Side-chain replacements in a nanobody against ferric uptake regulation protein

Target, the ferric uptake regulation protein of Dyadobacter koreensis: MILSDEIKNYCTSKNLRCTNNRLMLADYLQKLEGKAEADTLYMMFRKNGIKISPATIYQMLDWMVRQGFVTRIPGDNRRNVYCVQPGPMVS

Starting nanobody, numbered sequentially along the chain: EVQLVESGGGLVQPGGSLRLSCVGSGRSLSGYNLGWYRQAPGQEPEFLARILVPGVLRYADSVKGRFTISRDLAKSTVYLQMDYLKPEDTAVYYCNAFDPIRAREAWGQGTQVTVSS

Modelled complex:
């Protein structure tokens, strides 16, 4: 499963624009094994020379949560962790 | 709070087919990622298939091409069509509804599927 392909295909099927930044965010999240804080994802954009605001990162993550691609859970440091839906370890 | 009830399990011969149903009550299923898992005795639960809120489908490699998840939101029902069943598919099958906004889930009670000659 490739998360960015799922998002791109969904957007295409609904005649929605799918920005490159949203697809890159999905790719970064998948490289982190589907679980990351927003700050980690932001730093990956910076590391790759991509200018993006933290607010845009949160807006894209919120969209992904509302669509069901990821969920937001509390982390140990009171920061939210964004992850692809937890699998068997939640059962 | 959503409540889930599975049905459609039973005994089937290898190569056979079976369709599981999961009926939700209490809330609409439209806000949930909906999925099927199974658990054989002494094993950890195994993810099989999921429909995300927008309708995106995901399958485990072990069942891709043999199992099909679908839903009918008007009937508050999610389905698992299982084709070409093998003895290793023998397990209790569970329906799951996951609210991605609240990070909360509901499970059904499970339905036994036994594939044996």
């Amino acid at each position: 499963m490739i998360l960015s392909d799922e998002i791109k295909n969904y957007c295409t099927s609904k005649n929605l624009r799918c920005t490159n930044n949203r697809l890159m965010l999905a790719d970064y999240l998948q490289k982190l094994e589907g679980k990351a804080e927003a700050d980690t994802l932001y730093m990956m954009f910076r590391k790759n020379g991509i200018k993006i605001s933290p607010a845009t990162i949160y807006q894209m993550l919120d969209w992904m949560v509302r669509q069901g691609f990821v969920t937001r859970i509390p982390g140990d440091n009171r920061r939210n962790v964004y992850c692809v839906q937890p699998g068997p370890m939640v059962s | 709070e959503v409540q889930l009830v599975e049905s459609g399990g039973g005994l089937v011969q290898p190569g056979g087919s079976l369709r599981l149903s999961c009926v939700g009550s209490g809330r609409s299923l439209s806000g949930y990622n909906l999925g099927w898992y199974r658990q054989a005795p002494g094993q950890e639960p195994e993810f099989l298939a999921r429909i995300l809120v927008p309708g995106v489908l995901r399958y485990a490699d072990s069942v891709k091409g043999r199992f099909t998840i679908s839903r009918d939101l008007a009937k508050s029902t999610v389905y698992l069509q299982m084709d070409y069943l093998k003895p290793e598919d023998t397990a209790v099958y569970y329906c799951n509804a996951f609210d991605p906004i609240r990070a909360r889930e509901a499970w059904g009670q499970g339905t036994q599927v036994t594939v044996s000659s």

All structures and binding outcomes here are computational estimates, and none has been measured.

Trial 1. The predicted call on E105Q is enhanced binding. In the binder's CDR3 loop, E105 has no steady partner, and the glutamine that replaces it only grazes target M89. A neutral amide may suit this nonpolar neighbour better than a carboxylate does, but so faint a contact explains little. The variant becomes the parent sequence, on which further replacements are made and judged.

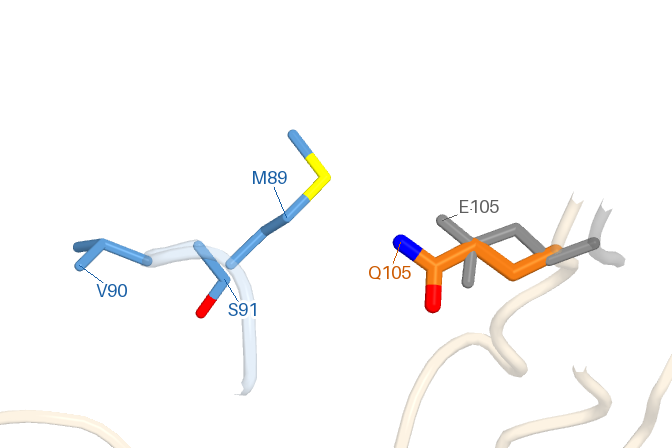
E105Q beside target M89, V90 and S91, with the old side chain in gray, the new one in orange and the target's residues in blue. Here and below, any dashes link polar atoms that lie close in one sampled model; the description keeps to bonds found in a majority of the models.

Trial 2. V53I is flagged for a large predicted loss of affinity. In CDR2, V53 lightly brushes target R66, Q67 and G68 at the end of a helix. With isoleucine, only one methylene larger, the nanobody cannot be placed reliably, so there are no new contacts to explain the loss. The parent sequence is kept.

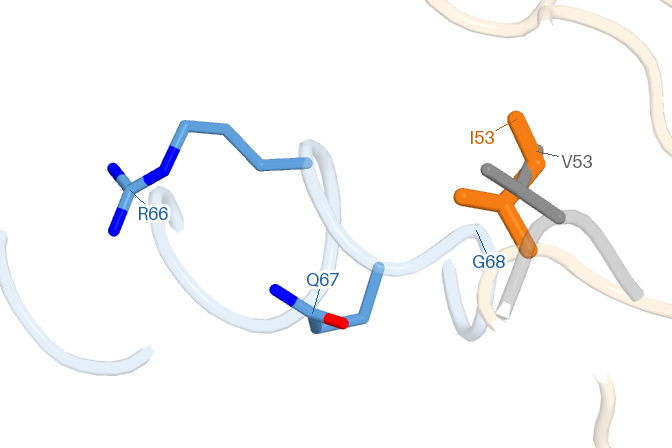
V53I laid onto the parent's pose, with target R66, Q67 and G68.

Trial 3. On this prediction, R58N+P100Y+A103G would make binding much weaker. In the parent, R58 of CDR2 forms a salt bridge with target E6. In CDR3, P100 rests on target G68 and hydrogen-bonds through its backbone to target T71, while A103 skims target T71 to I73. The variant has no trustworthy pose. Asparagine gives up the positive charge and tyrosine needs far more room than proline, but no single replacement can be blamed, and the set is dropped.

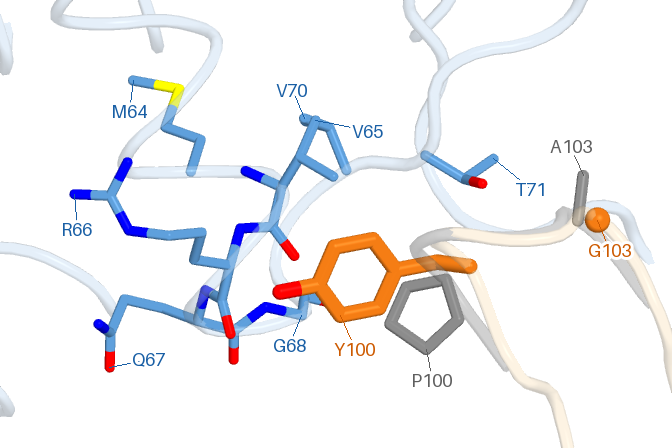
P100Y and A103G laid onto the parent's pose, with target M64 to G68, V70 and T71.

Trial 4. For V53I+P54A+A103G, the predicted call is greatly enhanced binding. I53 packs against target Q67 and G68, which valine only brushed. A54 keeps proline's contacts with target Y10 and Q67 and adds a backbone-to-backbone hydrogen bond with Q67. G103 makes only glancing contact, but nearby P100 gains packing on target T71 and a main-chain bond with target R72, and I101 meets target V65. Framework P45 leaves target P88. Since V53I fails alone, its effect appears to depend on its companions. All three enter the parent sequence.

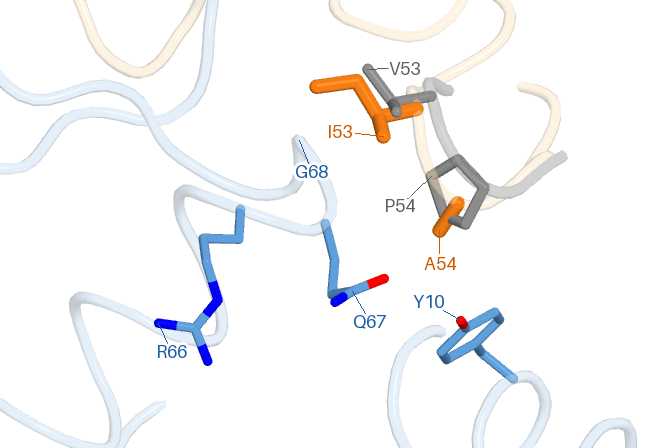
P54A and V53I with target Y10, R66, Q67 and G68.

Trial 5. R104K is flagged as making little difference to predicted affinity. Neither arginine nor lysine at this CDR3 position holds a lasting contact with the target, and the positive charge is conserved, so the interface presumably has little to respond to. The parent sequence keeps R104.

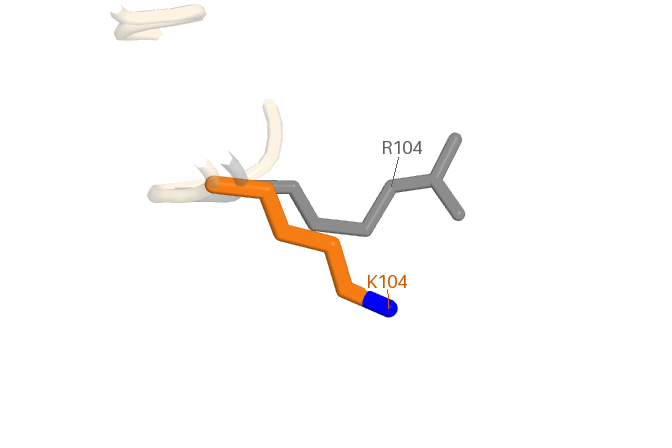
R104K, with no target residue close enough to be drawn.

Trial 6. As modelled, N33T+I53Q+P100I would make binding much weaker. N33 of CDR1 hydrogen-bonds to target Q85 and the backbone of target G68, I53 lies against target Q67 and G68, and P100 bonds through its backbone to target T71 and R72. No dependable pose emerges for the variant. Threonine's shorter reach, glutamine's polarity or the loss of proline's rigid ring could each contribute, and the trial cannot separate them. None is carried forward.

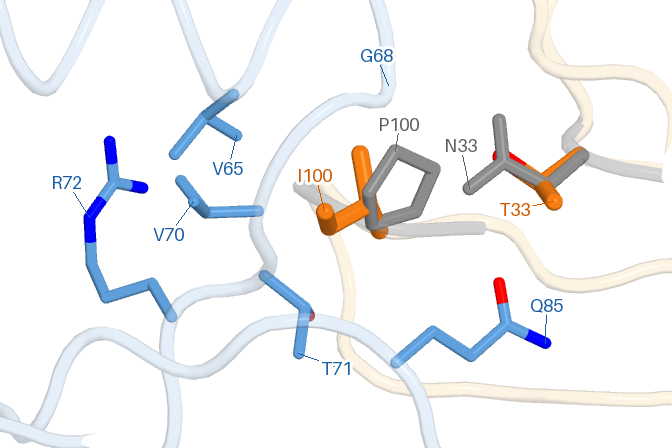
P100I and N33T laid onto the parent's pose, with target V65, G68, V70, T71, R72 and Q85.

Trial 7. The predicted call on A54P is sharply reduced binding. Alanine packs against target Y10 and Q67 and shares a main-chain hydrogen bond with Q67, whereas the restored proline holds no steady contact. The pose shifts: V56 leaves target E6, while P45 and F98 meet target P88 and P86, respectively. This reversal isolates alanine's importance when I53 and G103 are present. Proline, which restricts the backbone and lacks an amide hydrogen, may fit beside V53 yet keep the loop from accommodating I53. A54 stays.

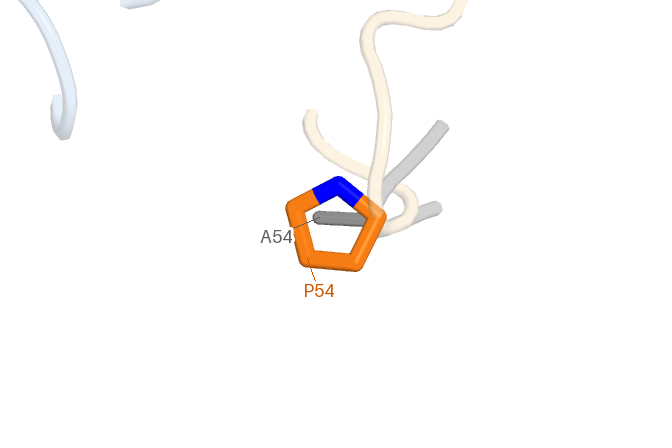
A54P, with the parent laid onto the new pose and no target residue close enough to be drawn.

Trial 8. F98L is flagged for a large predicted gain in affinity. In CDR3, phenylalanine lies against target T71 and Q85; leucine keeps T71 and trades Q85 for P86. Around it, framework P45 and F47 settle on target P88 and Q85, respectively, and R58 gains a hydrogen bond to the backbone of target V84. Target Q85 loses its bond with N33 and its packing with R50. The smaller, still hydrophobic side chain plausibly lets this target loop seat better against the framework. L98 joins the parent sequence.

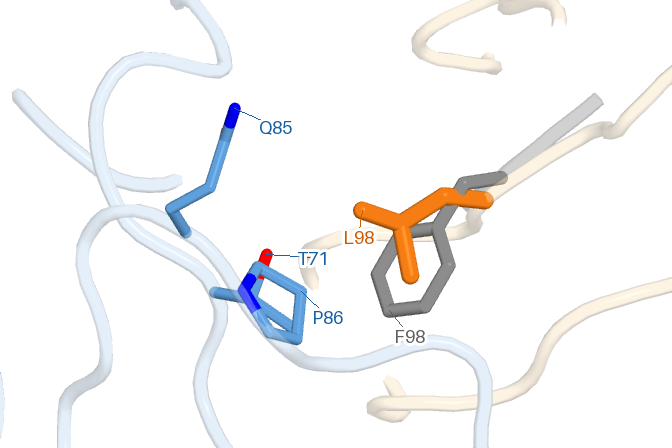
F98L with target T71, Q85 and P86.

Trial 9. On this prediction, G103K would make binding much weaker. In the current parent, G103 shares a backbone hydrogen bond with target R72; lysine instead leans on target I73. CDR2 gains some packing, but CDR3 loses the contacts of L98 with target P86, P100 with target G68, and Q105 with the backbone of target G87. A long, charged side chain here seems to unsettle the rest of its loop. The replacement is discarded.

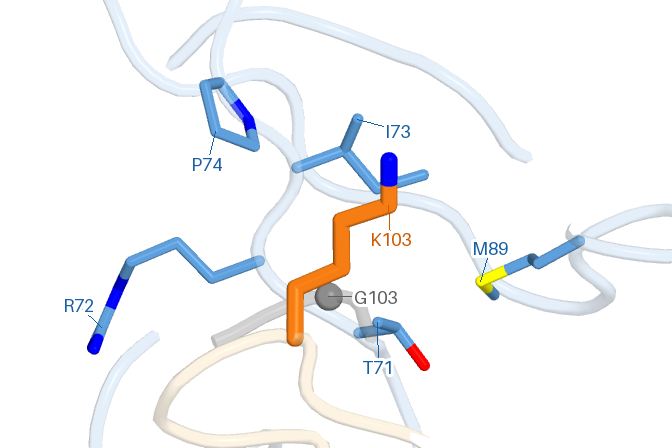
G103K with target T71 to P74 and M89.

Trial 10. For R50L, the predicted call is essentially unchanged binding. R50 of CDR2 hydrogen-bonds to target Q85, and leucine packs against that residue instead. The neighbours adjust: N33 bonds to target Q85, R58 moves a hydrogen bond from the backbone of target V84 to that of Q85, F47 moves to target P86, and P45 leaves target P88. Gains and losses apparently cancel, and the parent sequence retains R50.

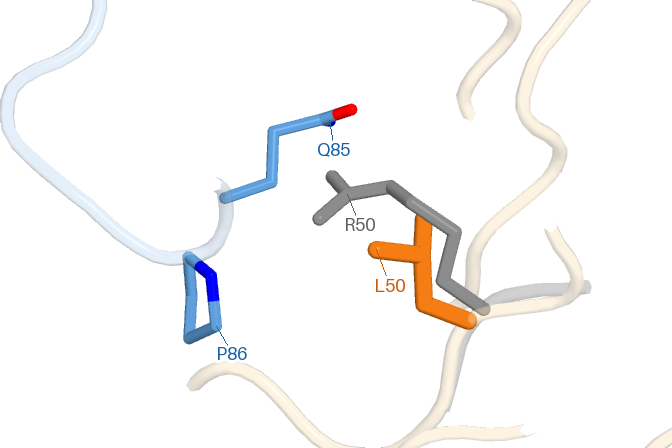
R50L with target Q85 and P86.

Trial 11. G103S is flagged as roughly neutral for predicted affinity. Like lysine, serine gives up the backbone bond with target R72 and rests on target I73, but it leaves the other contacts intact. Losing that bond is therefore unlikely to explain trial 9 alone, and lysine's size or charge is the more probable cause. Glycine remains in the parent sequence.

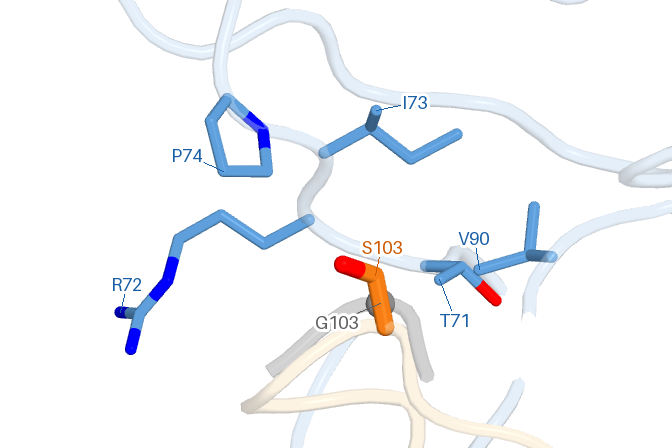
G103S with target T71 to P74 and V90.

Trial 12. As computed, L52I would leave binding about the same. Both isomers pack from CDR2 against target G68 and F69. Elsewhere, I53 picks up packing on target Q67 while F47 loses it on target Q85. The site seems to accept a hydrocarbon of this size wherever it branches. L52 is kept.

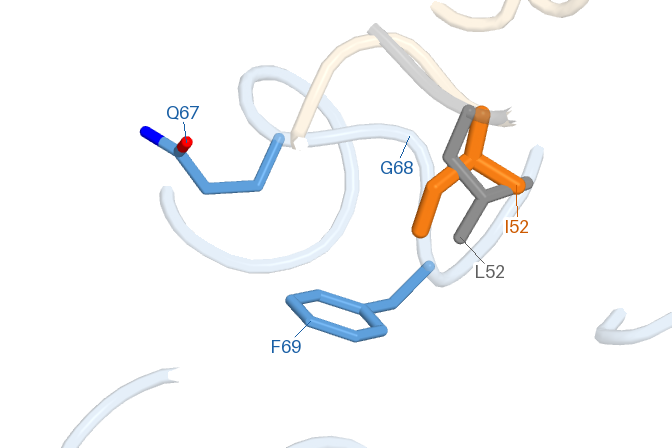
L52I with target Q67, G68 and F69.

Trial 13. The predicted call on V56D is greatly reduced binding. V56 of CDR2 nestles among target E6, Y10 and F69. Aspartate exchanges this packing for a hydrogen bond to target Y10 and a salt bridge with target K14, and P100 loses its packing on target T71. The polar links probably cannot repay the loss of nonpolar contact with the aromatic rings, especially with the like charge of target E6 nearby. Valine stays.

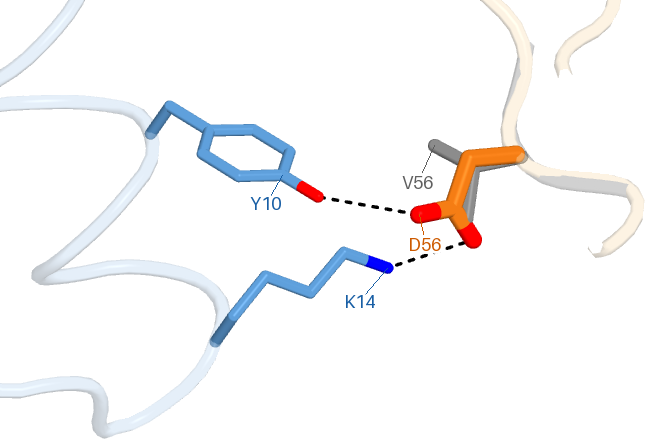
V56D, with the parent laid onto the new pose, beside target Y10 and K14.

Trial 14. L57R is flagged as having little effect on predicted affinity. Although it lies between two CDR2 residues that engage the target, L57 only grazes target E6, and arginine finds no stable partner. The side chain likely points away from the interface, which would explain why no salt bridge forms. The parent sequence is unchanged.

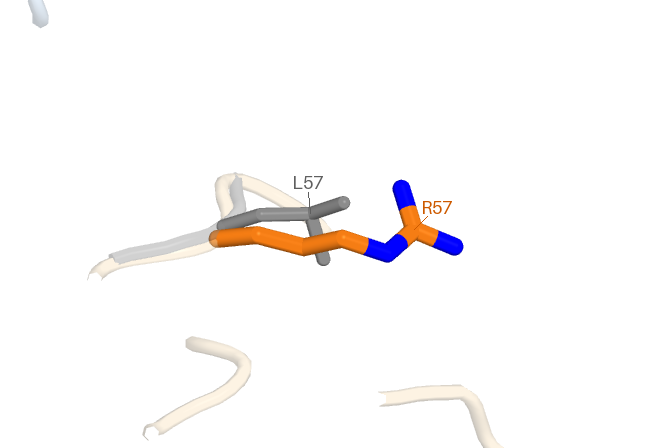
L57R, with no target residue near enough to be shown.

Trial 15. On this prediction, I101V would make binding scarcely different. Either CDR3 residue packs against target V65 and hydrogen-bonds through its backbone to target R72. Both are hydrophobic and beta-branched, and isoleucine's extra carbon appears to add little. I101 is retained.

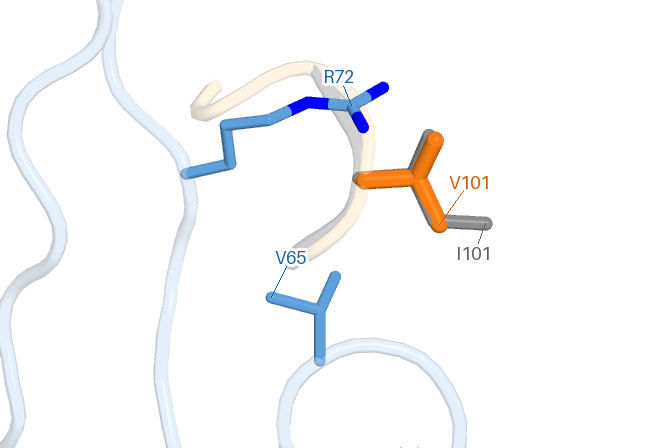
I101V with target V65 and R72.

Trial 16. For L52R, the predicted call is much reduced binding. Leucine lies against target G68 and F69; arginine keeps F69, hydrogen-bonds to the G68 backbone and forms a salt bridge with target E6. I53 gains packing too, but V56 loses target E6, and both F47 and R50 lose target Q85. Burying a large charged group, and sharing E6 with the binder's R58, may cost more than the new bonds return. The replacement is not adopted.

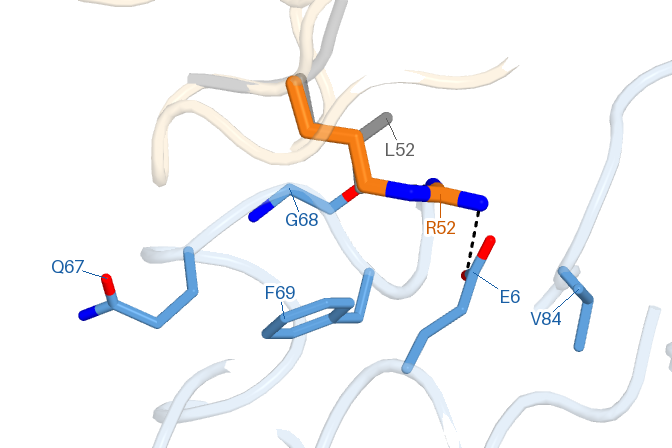
L52R with target E6, Q67, G68, F69 and V84.

The best design overall comes from trial 8. It carries V53I+P54A+F98L+A103G+E105Q, has a confidently modelled interface and is predicted to bind far better than the starting nanobody.

Final sequence: EVQLVESGGGLVQPGGSLRLSCVGSGRSLSGYNLGWYRQAPGQEPEFLARILIAGVLRYADSVKGRFTISRDLAKSTVYLQMDYLKPEDTAVYYCNALDPIRGRQAWGQGTQVTVSS

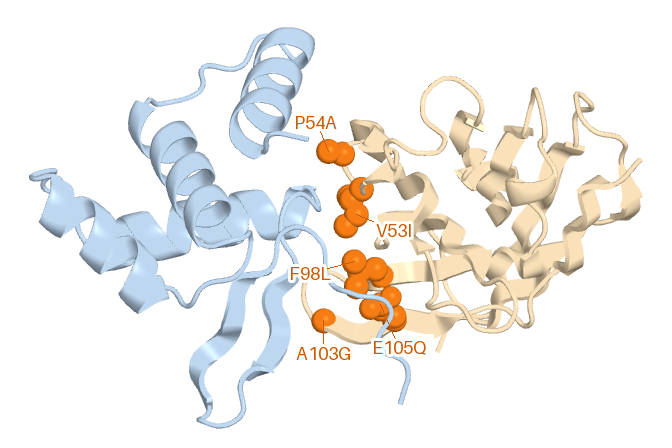
The whole final complex, with the target in pale blue, the binder in pale orange and the side chains that differ from the start as orange spheres.

Against the target patch formed by E6, Y10 and Q67 to F69, the predictions favor compact nonpolar side chains in CDR2: leucine or isoleucine at 52, valine at 56, and alanine at 54 when 53 is isoleucine. The best model also keeps R58 paired with target E6 and N33 bonded to the backbone of target G68, although neither is tested alone.

Along target T71 and R72, they favor a CDR3 that forms backbone hydrogen bonds, with leucine rather than phenylalanine at 98, isoleucine or valine at 101, and glycine or serine at 103. P100 is central to this contact, but is likewise never replaced alone. Beside the target loop from V84 to V90, glutamine is preferred to glutamate at binder position 105, arginine or leucine serves at 50, and framework Y37, P45, F47 and W107 supply packing.

The predictions disfavor proline at 54 next to I53, and charged replacements at close-fitting binder positions, namely arginine at 52, aspartate at 56 and lysine at 103. A new salt bridge is no assurance of better predicted binding when packing is lost, whereas positive charge is tolerated at 57 and 104, which hardly engage the target.